Scientist: The target is a DUF2007 domain-containing protein from Paenibacillus: MFKDRDKAIVRFSGEKEALRAVSSLLVDREVDFVFHKDKGGYLRTIDMLERKAWIALHKELAEKHPALEIKLW

The starting antibody Fv, its H: and L: chains each numbered sequentially, is: VH: QVQLVQSGGGVVQPRRSLRLSCAASGFTFSELDMHWVRQAPGKGLEWVAVIWYDGSKKYYADSVKGRFTVSRDNSKNTLYLQMNSLRAEDTSVYYCARQNNNNDGDYFDMRFLKTWGQGTLVTVSS VL: QPVLTQPPSASGSPGQRVTISCSGSSSNIGSSDVNWYQQLPGTAPKLLIYSNNQRLSGVPDRFSGSKSGTSASLAISGLQSEDEAVYYCAAFDSSSSSEVVFGGGTKLTVL

Colleague: All structures and binding changes here are computed predictions, not observations.

Scientist: Framework residue L:Tyr50 hydrogen-bonds to the backbone of target Ser24 and rests against Val27. Following L:Y50W, how does binding compare with the starting design, our first reference?

Colleague: It is predicted to be worse. Tryptophan touches both residues but loses the backbone bond. L:Ser51 and L:Gln54 gain hydrogen bonds to the target, which apparently cannot compensate.

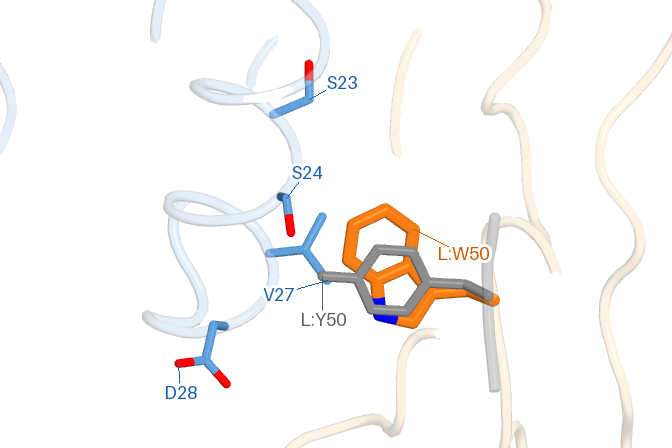
L:Y50W, with the old side chain gray, the new one orange, and target Ser23, Ser24, Val27 and Asp28 blue. In every panel, a dashed line is a polar contact in that particular model; the text follows the consensus of the predictions, so the two can differ.

Scientist: H:Glu31 in CDR-H1 forms a salt bridge with target Arg44 and touches Ile46. Does H:E31M gain or lose affinity?

Colleague: Neither; predicted affinity is conserved, and the reference stays. Methionine lies against target Val34 and Ile46, so hydrophobic contact may offset the lost bridge.

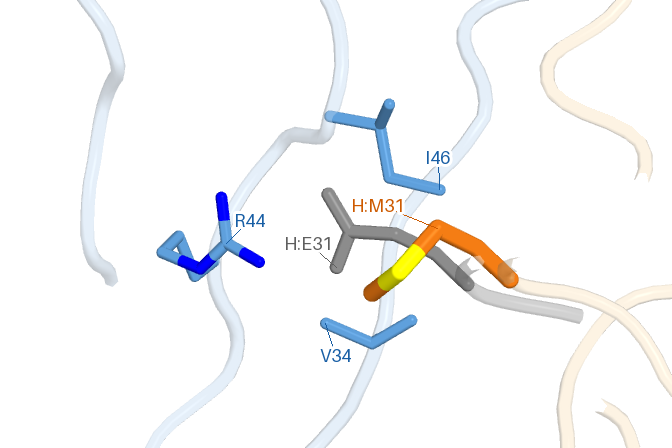
H:E31M beside target Val34, Arg44 and Ile46.

Scientist: L:Asp33 in CDR-L1 makes a salt bridge with Arg20, in a helical part of the target. Is L:D33P the better binder?

Colleague: No, it is predicted far worse, with no reliable bound arrangement. Proline removes the charge and may also distort the loop.

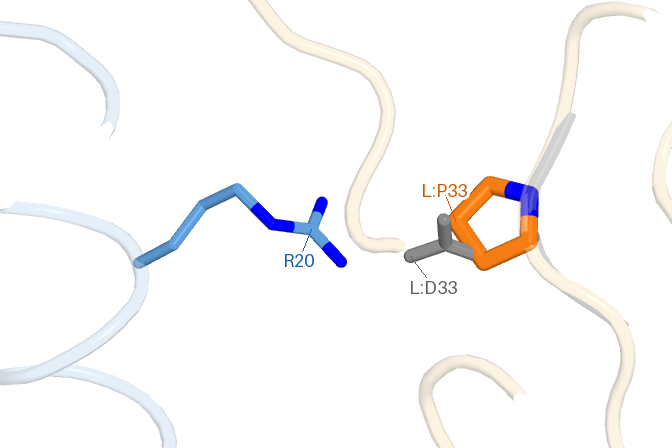
L:D33P overlaid on the reference pose, with target Arg20.

Scientist: Is binding lost when L:D33Y replaces that same partner of Arg20?

Colleague: Yes, predicted binding declines sharply, and the pose is again uncertain. Two very different replacements failing suggests that the acidic group matters.

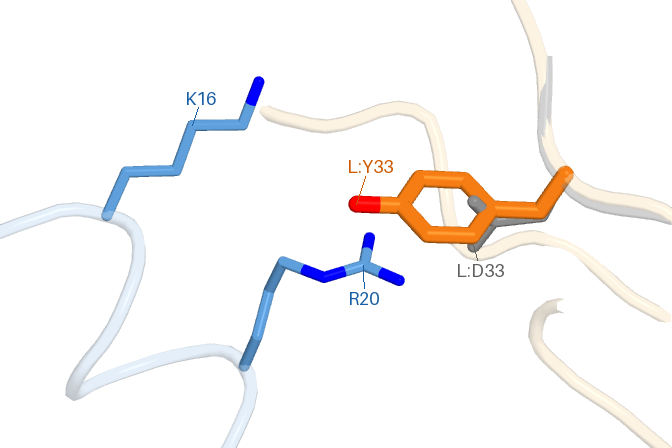
L:D33Y overlaid on the reference pose, with target Lys16 and Arg20.

Scientist: H:Met110 in CDR-H3 contacts target Ser23 and Ser24. Is H:M110R + L:D33Y, which also replaces Arg20's partner, an upgrade or a downgrade?

Colleague: A large predicted downgrade, without a trustworthy pose. L:D33Y does similar damage alone, so the arginine's effect is unknown.

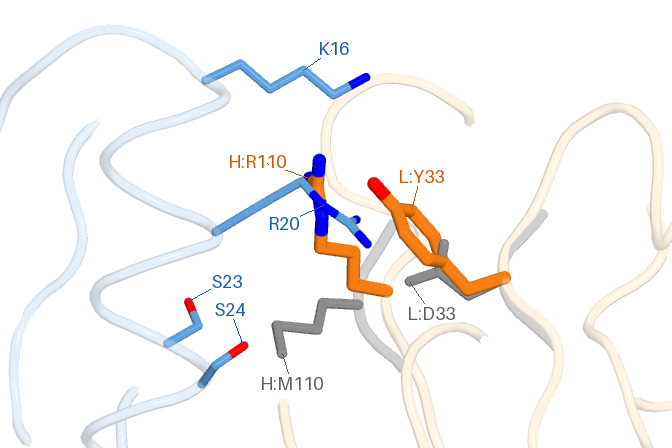
H:M110R + L:D33Y overlaid on the reference pose, with target Lys16, Arg20, Ser23 and Ser24.

Scientist: H:Phe112 leans on target Val27. How does the binder compare following H:F112I?

Colleague: It is expected to bind far worse and cannot be placed with confidence. Isoleucine is hydrophobic too, so the ring's size or shape probably matters, perhaps by supporting CDR-H3.

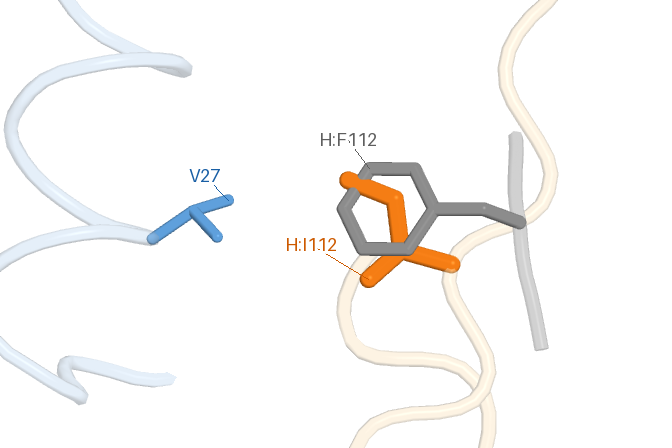
H:F112I beside target Val27.

Scientist: H:Asp109 makes a backbone hydrogen bond to target Arg20. Explain whether H:D109N gains or loses affinity.

Colleague: It gains predicted affinity and becomes the reference. The backbone bond persists, H:Met110 reaches target Phe35, and H:Asp104 loses its salt bridge with target Lys37. Removing a charge may let the loop settle differently, though the contacts offer no clear explanation.

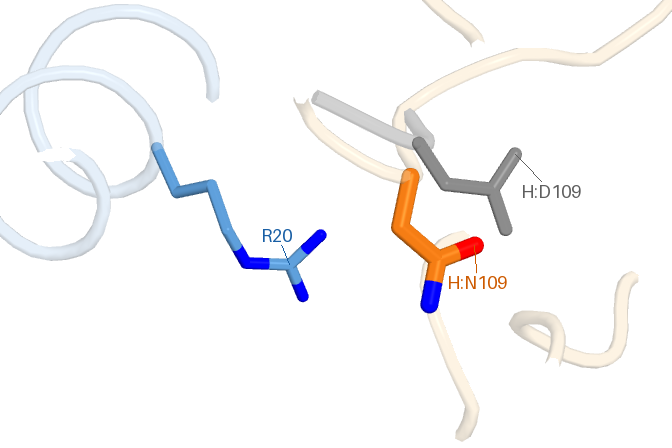
H:D109N beside target Arg20.

Scientist: H:Met110 now touches target Ser23 and Phe35. Is H:M110F predicted to be the better binder?

Colleague: No, it is predicted comparable, so methionine stays. The ring adds target Val27 and Phe33, and L:Ser51 hydrogen-bonds to target Arg20, but the wider contact brings no evident benefit.

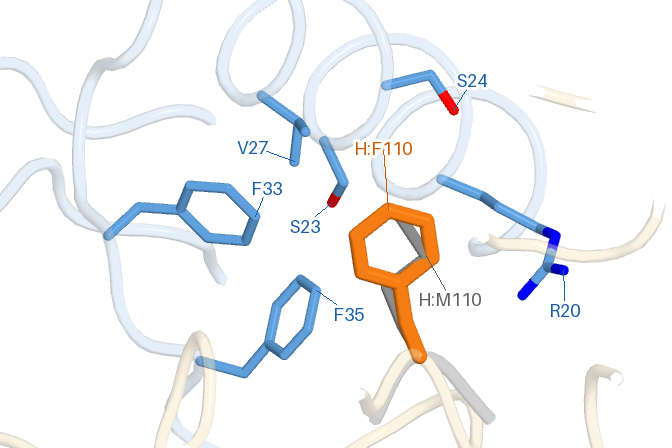
H:M110F among target Arg20, Ser23, Ser24, Val27, Phe33 and Phe35.

Scientist: L:Ser51 in CDR-L2 only grazes target Arg20. Is binding lost with L:S51Y?

Colleague: No, predicted binding improves, and this becomes the reference. Tyrosine lies against target Arg20 and Ser24, hydrogen-bonds to Ser23, and makes a backbone bond to Arg20. L:Tyr50 and L:Gln54 gain hydrogen bonds to Ser24, while H:Met110 leaves Ser23. The ring probably fills space that serine leaves open along the helix.

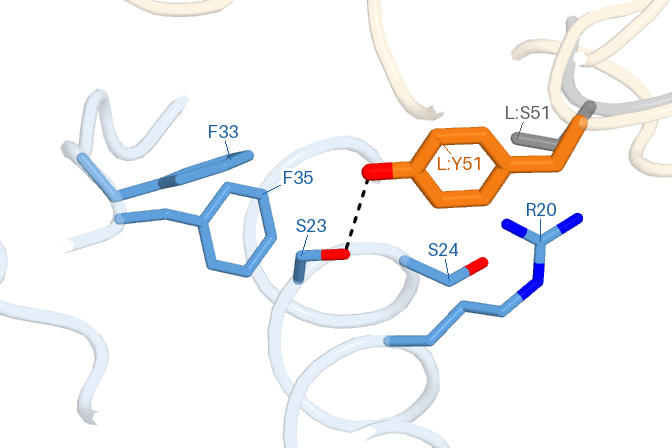
L:S51Y with target Arg20, Ser23, Ser24, Phe33 and Phe35.

Scientist: H:Asn101 lightly brushes the target strand at Phe33, Val34 and Phe35. Is H:N101G an upgrade or a downgrade?

Colleague: A predicted downgrade. Glycine keeps only faint contact with Phe33. H:Met110 trades target Arg20 and Phe35 for Phe33, although H:Tyr107 and H:Phe108 gain contacts. Glycine's flexibility may unsettle the loop.

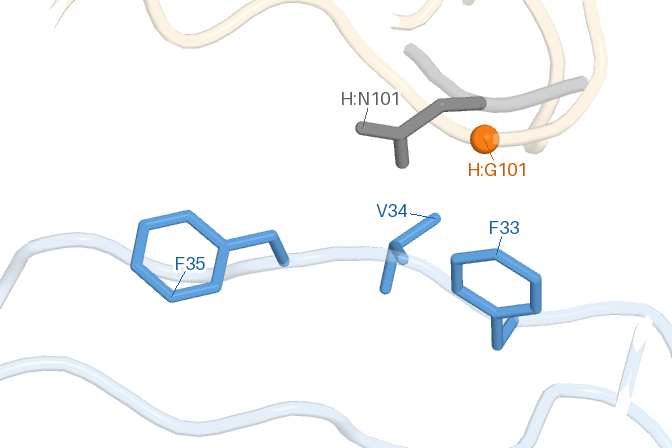
H:N101G beside target Phe33, Val34 and Phe35.

Scientist: L:Ser32 has no consistent target contact. Following L:S32N, how does the binder compare?

Colleague: It is modelled to bind comparably and is not carried forward. Asparagine makes no lasting contact either, which likely explains the indifference.

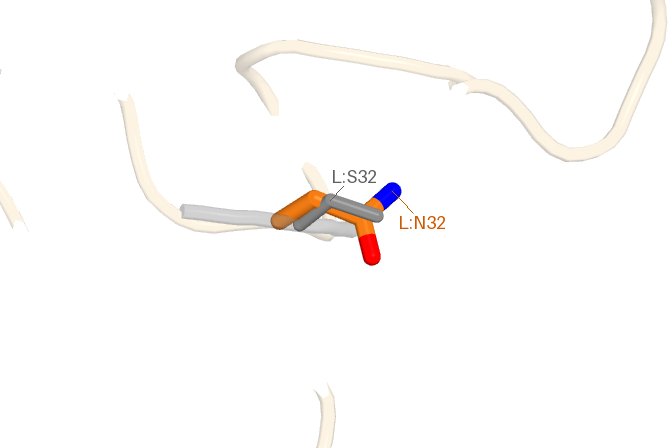
L:S32N, with no target residue close enough to draw.

Scientist: H:Asp106 lacks a stable target contact in this reference. Does H:D106L gain or lose affinity?

Colleague: Neither; computed affinity holds, and aspartate stays. Leucine meets target Lys37 and H:Tyr107 meets target Lys16, while H:Asn102 leaves target Val34. These changes may cancel out.

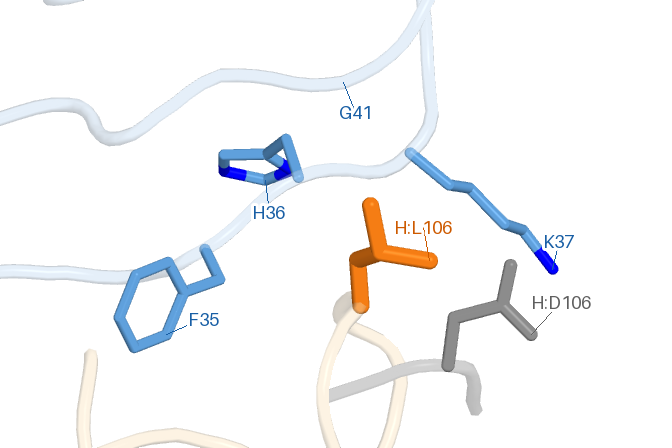
H:D106L, the old binder overlaid on the new pose, with target Phe35, His36, Lys37 and Gly41.

Scientist: L:Tyr51 engages target Arg20, Ser23 and Ser24. Is L:Y51D the better binder?

Colleague: No, it is predicted far worse. Aspartate forms a salt bridge with Arg20 but gives up both serines. L:Tyr50 also loses a bond to Ser24, and CDR-H3 loses packing at target Val34 and Phe35 while gaining some at Lys16 and Arg20. A charge pair seemingly cannot replace tyrosine's broad fit.

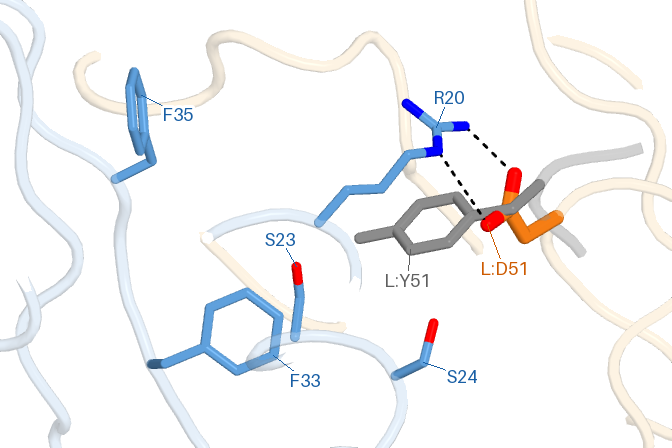
L:Y51D with target Arg20, Ser23, Ser24, Phe33 and Phe35.

Scientist: H:Phe27 in CDR-H1 just reaches target Asp32, and H:Asn101 skims target Phe33 to Phe35. Is H:F27Y + H:N101G an upgrade or a downgrade?

Colleague: A predicted downgrade, like H:N101G alone. Tyrosine only grazes Asp32, and glycine Phe33. Despite new contacts, including a backbone bond between H:Asn102 and target Phe33, H:Met110 again loses target Arg20 and Phe35. The glycine is the likelier cause.

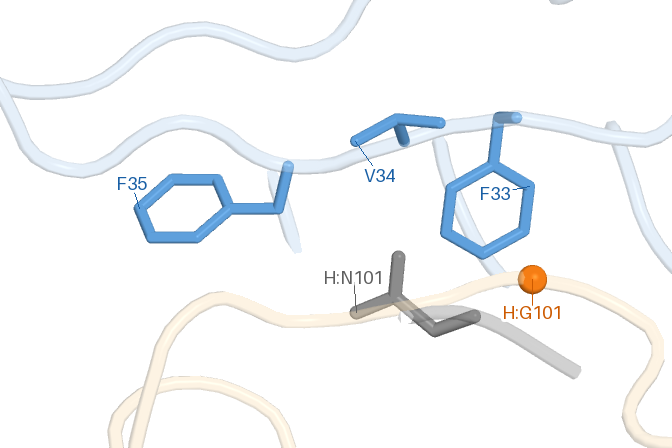
The H:N101G substitution of this pair, with target Phe33, Val34 and Phe35.

Scientist: H:Phe108 now has no persistent target contact, and H:Phe27 has its slight one with target Asp32. Is binding lost with H:F27Y + H:F108T?

Colleague: No, predicted binding increases, making this the reference. Neither position changes its own contacts, but H:Asp106 and H:Asn109 now hydrogen-bond to target Lys16, the former through its backbone, and H:Tyr107 rests against it. A smaller residue at 108 might let the loop approach, but this step does not isolate either substitution.

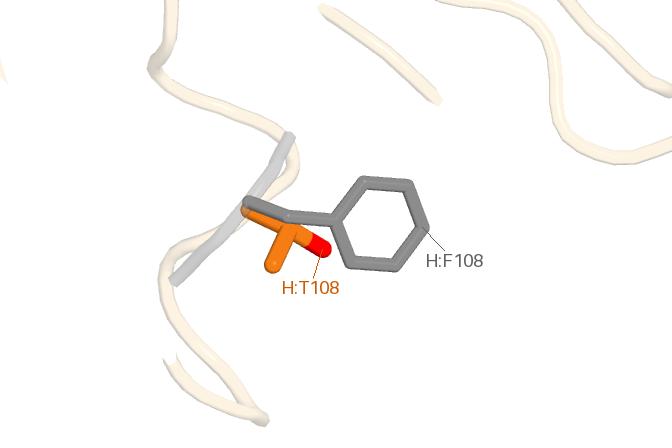
The H:F108T substitution of this pair, with no target residue close enough to draw.

Scientist: H:Asn100 makes marginal contact with target Phe33. Is H:N100S an upgrade or a downgrade?

Colleague: Neither; it is a predicted sideways move, and the reference stands. Serine is equally peripheral, which may be why, although H:Leu32 picks up target Asp32.

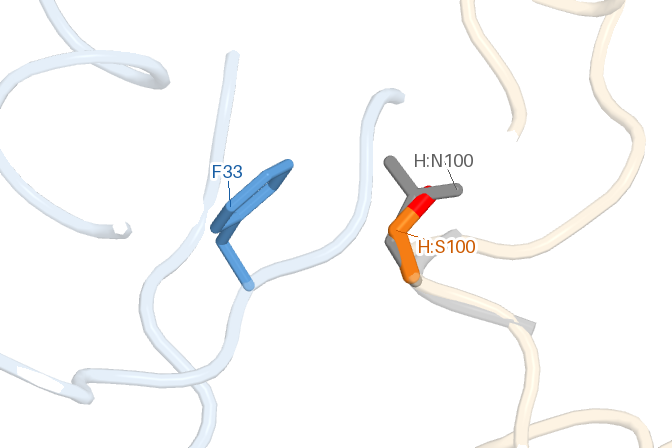
H:N100S beside target Phe33.

Scientist: H:Glu31 still bridges to target Arg44 and touches Ile46. Following H:E31D, how does binding compare?

Colleague: It is predicted to be worse. Aspartate keeps Ile46 but loses the bridge, probably because it is too short. Unlike methionine, it adds no compensating contact with target Val34.

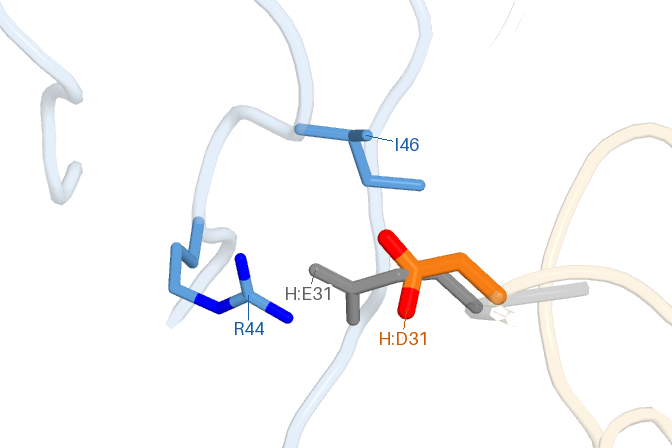
H:E31D beside target Arg44 and Ile46.

Scientist: Which design is best overall?

Colleague: The one carrying H:F27Y + H:F108T + H:D109N + L:S51Y, predicted to bind far better than the start, with a confidently modelled interface: VH: QVQLVQSGGGVVQPRRSLRLSCAASGYTFSELDMHWVRQAPGKGLEWVAVIWYDGSKKYYADSVKGRFTVSRDNSKNTLYLQMNSLRAEDTSVYYCARQNNNNDGDYTNMRFLKTWGQGTLVTVSS VL: QPVLTQPPSASGSPGQRVTISCSGSSSNIGSSDVNWYQQLPGTAPKLLIYYNNQRLSGVPDRFSGSKSGTSASLAISGLQSEDEAVYYCAAFDSSSSSEVVFGGGTKLTVL

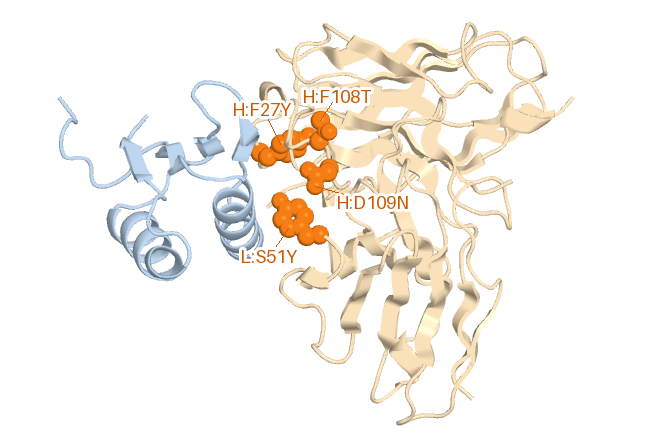
The final complex, target pale blue and binder pale orange, with substituted side chains as orange spheres.

Scientist: What does this target want from a binder?

Colleague: Along the target helix, the predictions favor aspartate at L:33 to pair with Arg20, tyrosines at L:50 and L:51 to combine packing with hydrogen bonds around Ser23 and Ser24, and phenylalanine kept at H:112.

They favor a CDR-H3 that spans target Lys16 and the stretch from Phe35 to Lys37, with H:Asn101 and neutral H:Asn109 supplying hydrogen bonds and H:Tyr107 and H:Met110 supplying packing. Phenylalanine is tolerated at H:110, and H:Thr108 is supported only in combination with H:Tyr27. Elsewhere, H:Arg98 and H:Lys114 pair with target Asp32, while H:31 suits a long side chain, glutamate or methionine, near target Ile46.

The predictions disfavor proline or tyrosine at L:33, tryptophan at L:50, isoleucine at H:112, glycine at H:101, and aspartate at H:31 or L:51, even though the last creates a salt bridge.